Scientist: The target is a bacterial PIN-domain protein, thought to bind nucleic acids. Its sequence is: MTASCFLDTNILIYSVDEKDKVKQRTARDLIATLVQNDDAIISTQTLQEFYNAATKKLIASKKDAGTFVKQFSDIIPVHSNTVNDVLAAIDISEASQLSFWDSLILASAKACGCTTIYSEDLNDG

The starting design is a 73-residue minibinder: NRPSIPEMQPQAQARLDRFERLLREYERTGDQGVKRQVESIQRKLQAALFVDPKALTPAQLRRFERLSARFAQ

The two are predicted to dock like this:
């Protein structure tokens, strides 16, 4: 089984957020490095969360946010969330006290065979 | 800011050559494994441009765009 790294929405947000150029550069380099190694994956939930957060936080116009969604989908393989992902997320959330949305990230990562999830507060194990 | 521009240009040329070679193989065979390899190299070139818009020269970028359009057909 090939190890794959699931990228959380916050990594995508930092990669386009010009307010913190150090985090922006770090996030862009991380994405590109993982893609170069065939290690990166995201989900349709990740893209949905990105679009909503980028437009609500005024990081990007609706037009620019749509362009970024297109770019991410071209750069990073995207797992389409399934009913089985949703059902697994419900089970995880009931067992672990995680929110449903965080549980859906875990369910998607498991479905993809990922061993690592990257987020803003990364302490990679 | 990256000191790897000379390294990236030779890598970019090699990747474009590989993209074209794999694309020709896919066009000849329809092999889905080859198609996935074309998709992989295309993603890697796009990721390089995402980090550095100058990762490809203007001529290399035009070549990348032509190969990508040919693959989309």
């Amino acid at each position: 089984m090939t190890a794959s790294c699931f990228l959380d929405t916050n990594i995508l947000i930092y990669s386009v957020d010009e307010k913190d150029k150090v985090k922006q550069r770090t996030a862009r380099d991380l994405i590109a490095t993982l893609v170069q190694n065939d290690d990166a994956i995201i989900s349709t939930q990740t893209l949905q969360e990105f679009y909503n957060a980028a437009t609500k936080k005024l990081i990007a116009s609706k037009k620019d946010a749509g362009t970024f969604v297109k770019q991410f989908s071209d750069i990073i393989p995207v797992h389409s969330n399934t009913v089985n992902d949703v059902l697994a997320a419900i089970d995880i959330s009931e067992a672990s006290q995680l929110s449903f949305w965080d549980s859906l990230i875990l369910a998607s990562a498991k479905a993809c065979g990922c061993t690592t999830i990257y987020s803003e507060d990364l302490n990679d194990g | 800011n990256r000191p790897s521009i000379p390294e990236m240009q030779p890598q970019a040329q090699a990747r474009l050559d590989r993209f074209e070679r794999l694309l020709r193989e896919y066009e000849r065979t329809g092999d889905q494994g080859v198609k996935r390899q074309v998709e992989s190299i295309q993603r890697k070139l796009q990721a390089a441009l995402f980090v550095d818009p100058k990762a490809l020269t203007p001529a290399q970028l035009r070549r990348f765009e032509r190969l990508s359009a040919r693959f989309a057909q």

How does it sit?

Colleague: All the structures and changes in binding here come from computation, not measurement. The binder mainly uses its second helix. Its S40 and K44 meet target D38, R43 lies against target I75 and P77, A47 against target A32 and V35, and F50 against target R28 and I75. From the first helix, binder R15 reaches target Q36.

Scientist: What does R2D do, in the binder's opening loop?

Colleague: Predicted affinity is about the same. Neither arginine nor aspartate keeps a contact with the target, which may be why reversing the charge matters so little. The start remains the working design.

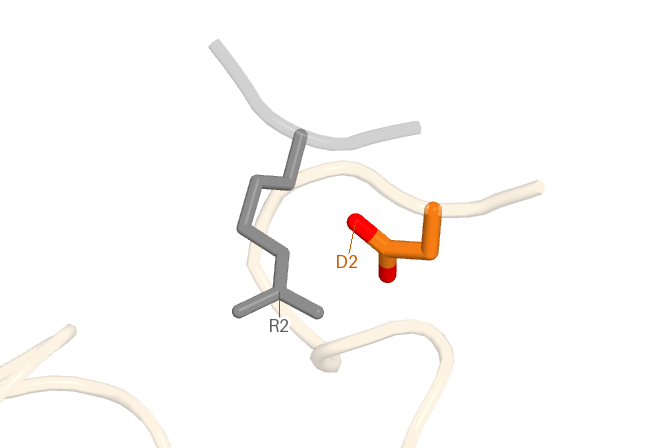
R2D, with the old binder laid onto the new pose, the old side chain gray and the new orange; target residues, otherwise blue, are too distant to draw. These views use one predicted model apiece and draw its polar contacts as dashes; the description keeps to bonds found in a majority of the models.

Scientist: And K44A, in the second helix?

Colleague: Computed binding goes down. Lysine forms a salt bridge with target D38, rests against target Q36 and hydrogen-bonds to it through the backbone. Alanine lacks the charge and reach, a likely cause, though this candidate has no reliable pose. K44 stays.

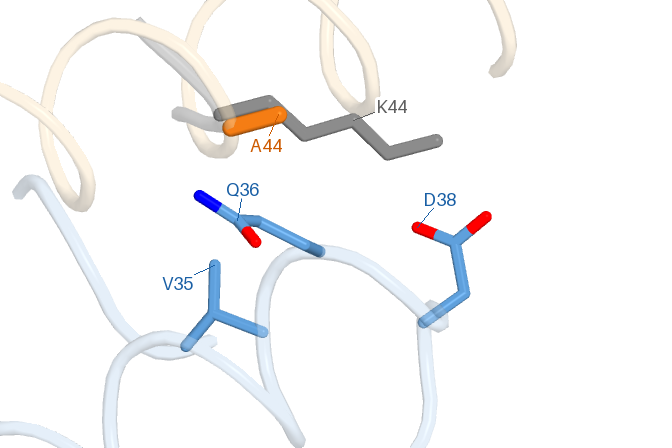
K44A with target V35, Q36 and D38.

Scientist: What about R15L/V51I, one in each of those helices?

Colleague: Predicted affinity falls sharply, so neither is kept. Binder R15 hydrogen-bonds to target Q36, and the backbone of binder V51 to target R25. Leucine's side chain cannot hydrogen-bond and isoleucine adds bulk, but the new pose is uncertain and their effects cannot be separated.

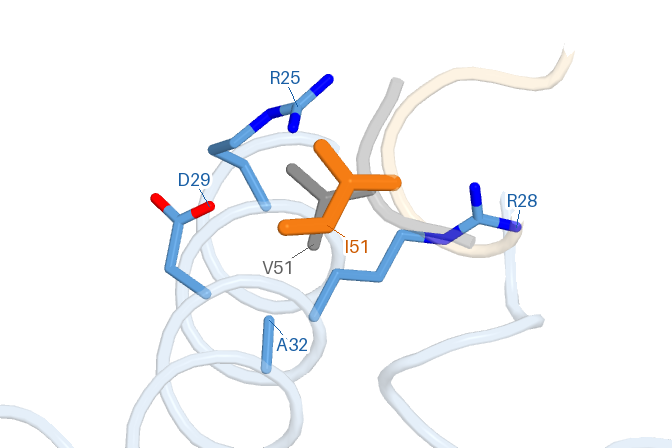
V51I with target R25, R28, D29 and A32.

Scientist: How does S40E/K44A fare?

Colleague: It underperforms badly in silico and is dropped. Binder S40 hydrogen-bonds to target D38, which is also the lysine's partner. No dependable pose emerges, but removing a positive charge and adding a negative one beside that aspartate plausibly turns attraction into repulsion.

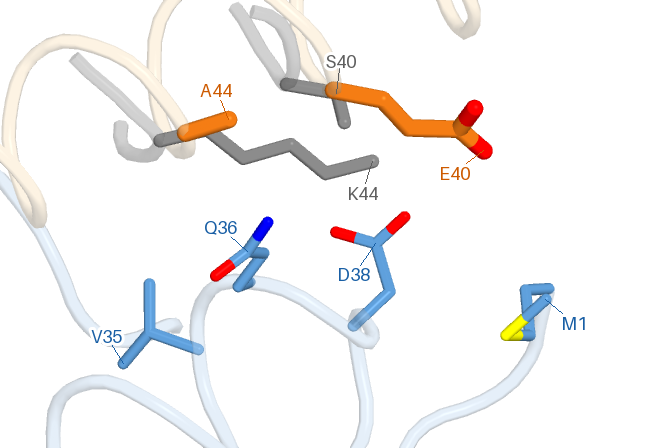
S40E/K44A with target M1, V35, Q36 and D38.

Scientist: Further along the second helix, what about F50E?

Colleague: The predicted effect is strongly negative. The ring lies against target R28 and I75, while its backbone hydrogen-bonds to that arginine. Glutamate could in principle pair with arginine, yet the candidate cannot be placed confidently. The site seems to need a nonpolar surface, and F50 stays.

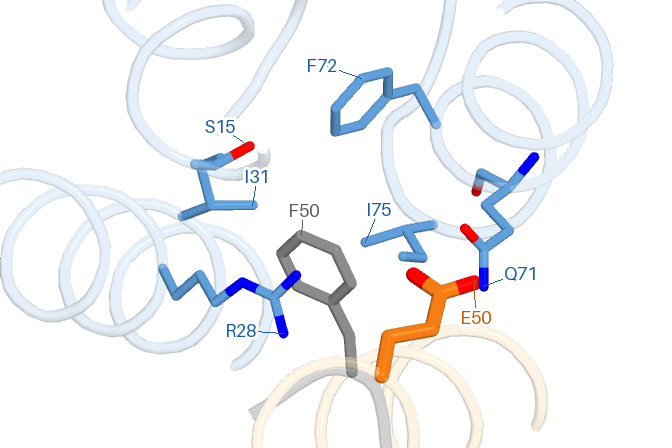
F50E laid onto the earlier design's pose, with target residues including R28, F72 and I75.

Scientist: And K44N?

Colleague: Computed binding goes down steeply, so lysine is retained. Asparagine is polar, but short and neutral, and cannot form the salt bridge to target D38. Its pose is unresolved, but together with the alanine result, this suggests that charge and length matter here.

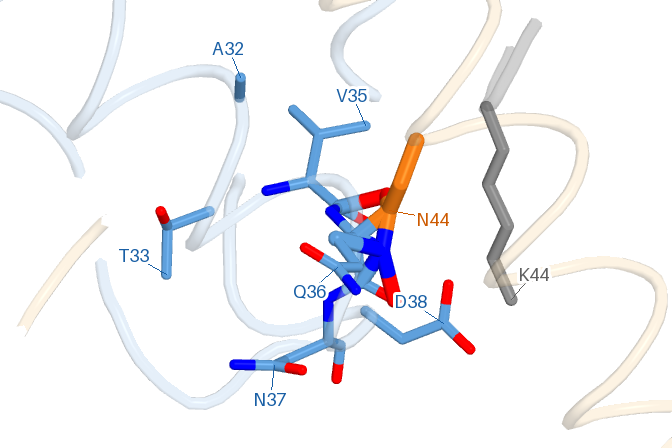
K44N with target residues including Q36, N37 and D38.

Scientist: What happens with A47Y?

Colleague: Predicted affinity falls, and the replacement is set aside. Alanine's methyl group nestles against target A32 and V35. Tyrosine is probably too large for that space, although there is no trustworthy pose to confirm crowding.

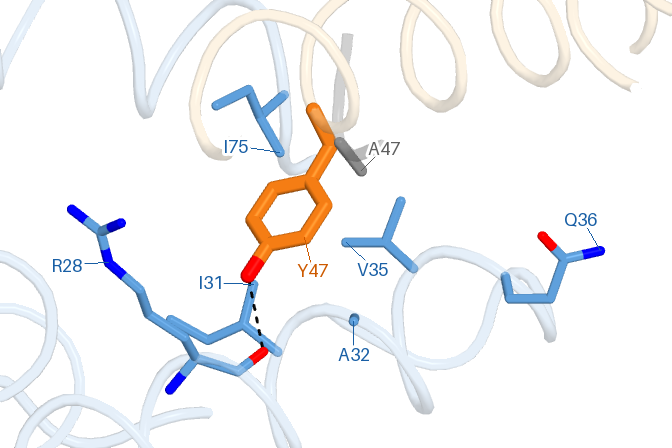
A47Y with target residues including A32, V35 and I75.

Scientist: And R36N, earlier in the binder's second helix?

Colleague: Computed binding holds level. Neither residue engages the target steadily, so there seems little to gain or lose. The working design keeps R36.

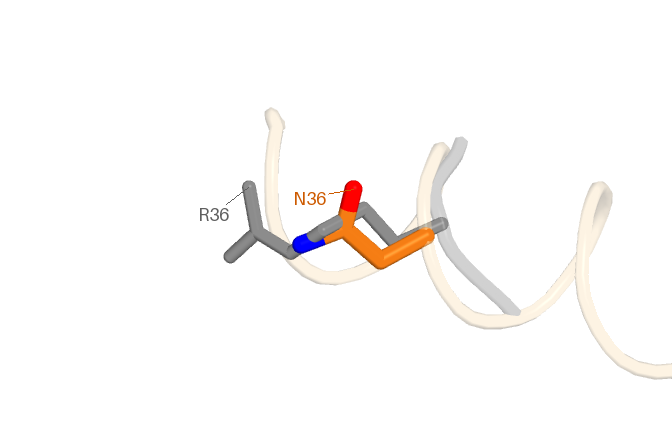
R36N, with no target residue near enough to draw.

Scientist: What does R43K/V51G do?

Colleague: The predicted effect is neutral. Arginine rests on target I75 and P77, whereas lysine only grazes target V35, D74 and I75. Glycine loses valine's backbone hydrogen bond to target R25 and skims target R28, D29 and A32. Binder S40 and A47 also lose target D38 and A32 respectively, while binder F50 gains target I31 and Q71. These shifts may cancel out, and the pair is not adopted.

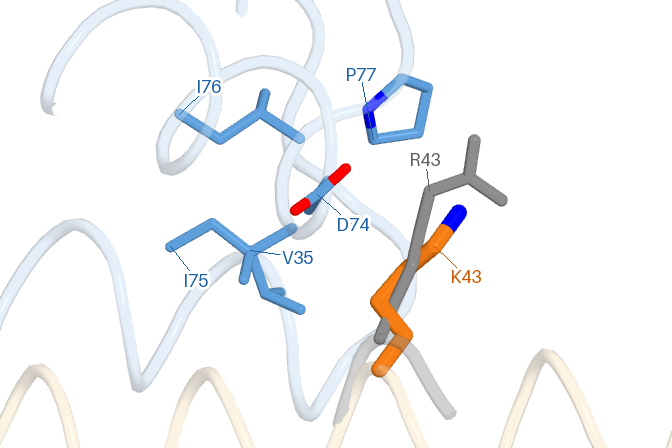
R43K with target V35, D74, I75, I76 and P77.

Scientist: Back in the loop, what about R2K?

Colleague: Predicted affinity hardly moves. Lysine preserves the charge and, like arginine, finds no lasting partner on the target. R2 stays.

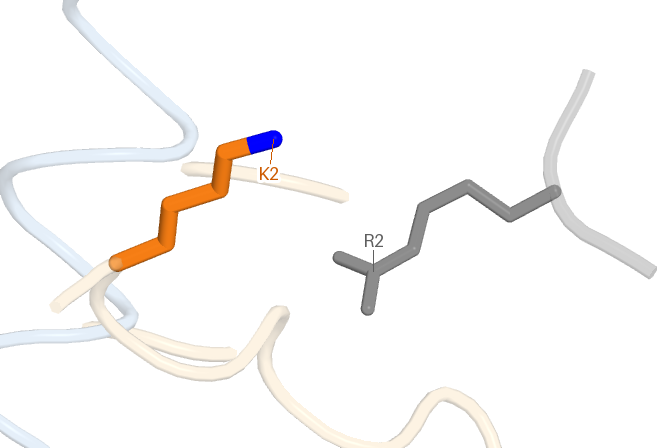
R2K, with the old binder laid onto the new pose and no target residue in drawing range.

Scientist: And R2M?

Colleague: It roughly matches the working design in silico and is not kept. Methionine makes no stable contact either, so in this design the position appears indifferent to charge.

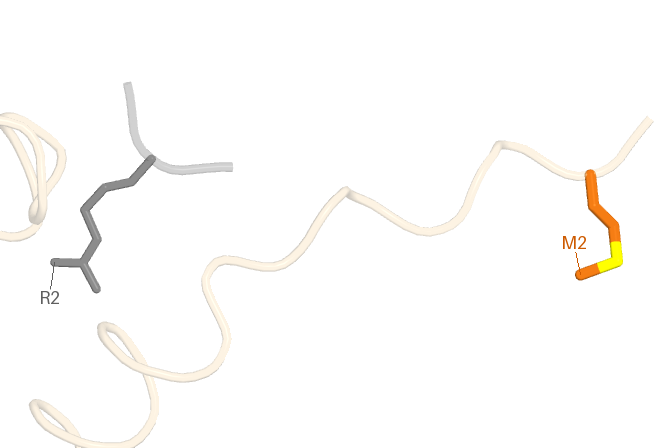
R2M, with the old binder laid onto the new pose and the target too distant to draw.

Scientist: What about Q46H, in the second helix?

Colleague: Predicted affinity rises. Glutamine only brushes target D74 and I75, whereas histidine settles against both. Its flat, rigid ring probably offers a better packing surface than the flexible glutamine. Q46H enters the working design.

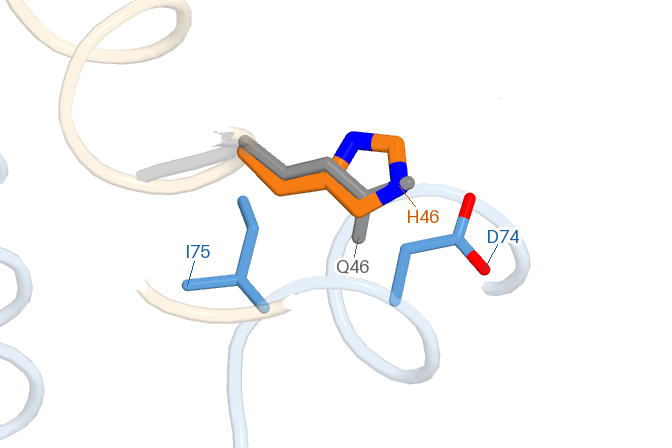
Q46H with target D74 and I75.

Scientist: On that background, how does S40K/R43M do?

Colleague: Computed binding goes far down, and the pair is rejected. It replaces the serine that hydrogen-bonds to target D38 and the arginine lying along target I75 and P77. Lysine may be too long despite its complementary charge, or methionine may substitute poorly. With paired replacements and no clear pose, the cause stays open.

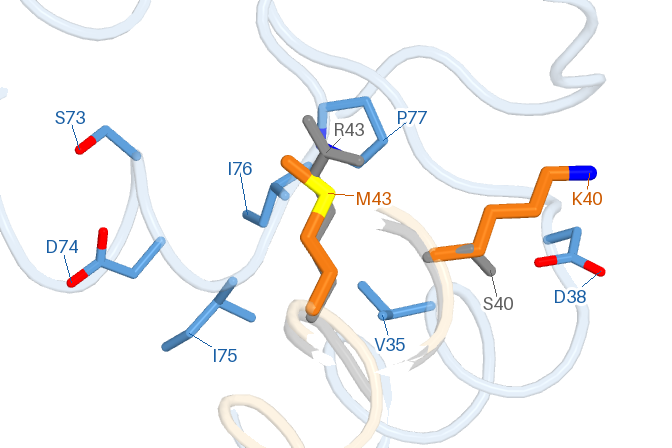
S40K/R43M with target residues including D38, I75 and P77.

Scientist: And P10A, in the first helix?

Colleague: The predicted effect is positive, so P10A joins Q46H. Neither proline nor alanine holds a target contact, but binder R2 now leans against target R25. Alanine generally suits helices better and might reposition the preceding loop, though contacts at the replaced position explain nothing.

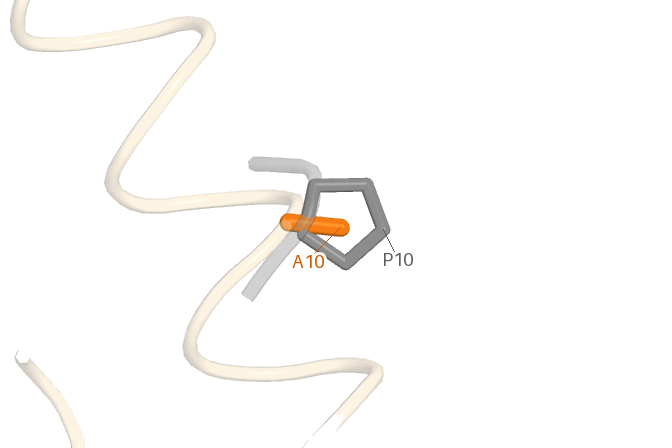
P10A, with no target residue close enough to show.

Scientist: What comes of A47I/V51A?

Colleague: It underperforms by a wide margin in silico. Isoleucine keeps alanine's contacts with target A32 and V35 and adds target Q36 and I75, while binder position 51 touches only lightly before and after. However, binder S40 loses its hydrogen bond to target D38. Binder R43 trades its packing against target I75 and P77 for a salt bridge to target D38 and hydrogen bonds to the target backbone. Extra bulk may displace the helix, though neither replacement is isolated. New contacts need not mean a better fit, and both are discarded.

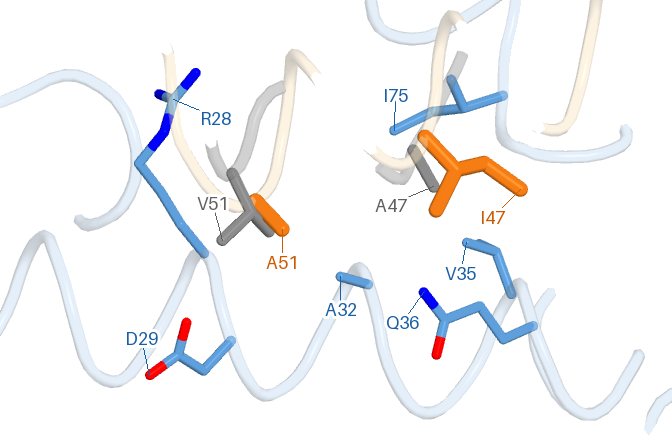
A47I/V51A with target residues including D29, A32, V35, Q36 and I75.

Scientist: And R43L/H46Y?

Colleague: Predicted affinity falls a long way. Binder R43 and H46 together cover target D74, I75 and P77. Leucine is shorter and uncharged, and tyrosine is larger, so either could spoil that fit, but the pose is too uncertain to say. The working design is unchanged.

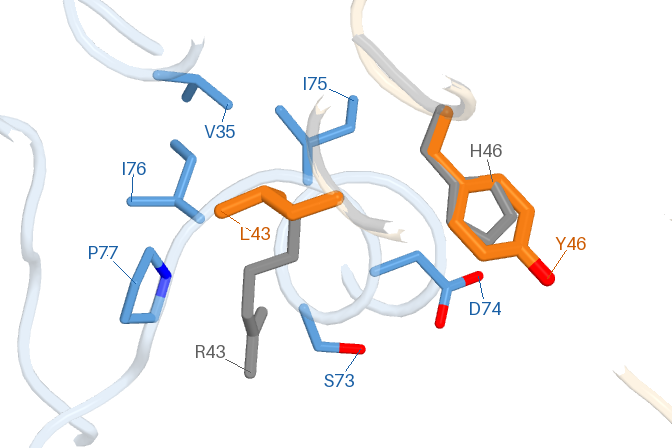
R43L/H46Y laid onto the earlier design's pose, with target residues including D74, I75 and P77.

Scientist: What does F50E do now that P10A/Q46H is present?

Colleague: Again the predicted effect is strongly negative, with no settled pose. Here the ring sits among target S15, R28, F72 and I75. A carboxylate is presumably costly to bury in that partly hydrophobic patch, so phenylalanine remains.

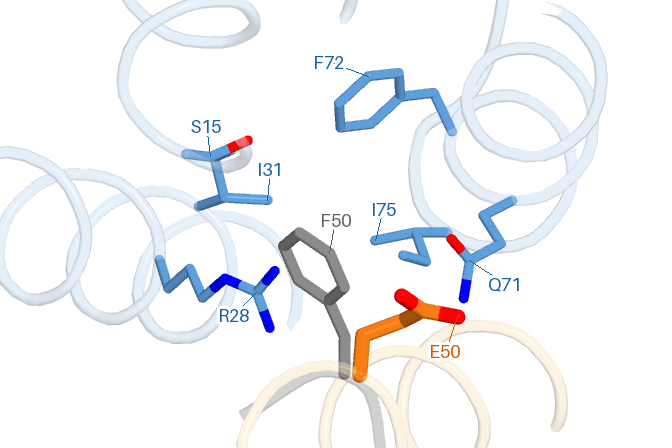
F50E laid onto the earlier design's pose, with target residues including S15, R28, F72 and I75.

Scientist: How about R15H/A48L?

Colleague: Computed binding goes up greatly, and both are carried forward. In the working design, binder R15 only glances off target Q36, whereas histidine hydrogen-bonds to it. Binder A48 has no regular contact, while leucine just reaches the same glutamine. The compact histidine may hold its bond more easily, and leucine may fill space nearby, but the credit belongs to the pair.

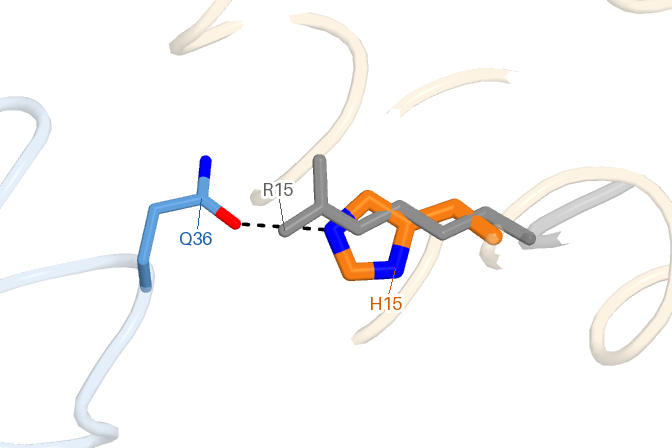
R15H with target Q36.

Scientist: Which design comes out best overall?

Colleague: P10A/R15H/Q46H/A48L, which far outperforms the start in silico and has a confidently modelled interface. Its sequence is: NRPSIPEMQAQAQAHLDRFERLLREYERTGDQGVKRQVESIQRKLHALLFVDPKALTPAQLRRFERLSARFAQ

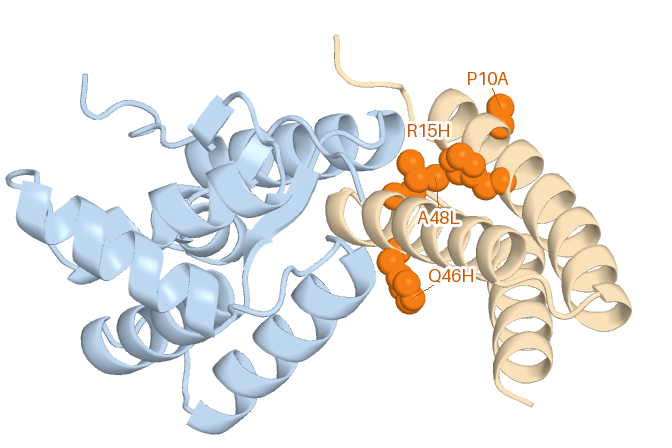
The final complex, with the target pale blue, the binder pale orange and side chains that differ from the start as orange spheres.

Scientist: So what does this target want from a binder?

Colleague: The predictions favor a helix that combines nonpolar packing with polar anchors. Binder F50 supplies an aromatic ring against target R28, F72 and I75, and a small A47 fits target A32 and V35. A long R43 and the ring of H46 cover the target stretch from D74 to P77. Target D38 suits the binder's short hydrogen-bonding S40 and long, positive K44, while target Q36 suits binder H15, accompanied by L48.

Away from that core, alanine is favored over proline at binder position 10. Binder R2 tolerates replacement in the starting design, but forms a salt bridge with target D29 in the final one, close to the like-charged target R25, so that freedom may not persist.

The predictions disfavor an acid at binder position 50, a short neutral residue at 44 and a large ring at 47. Less certainly, since the evidence comes from pairs, they also disfavor long charged residues at 40 and nonpolar ones at 43.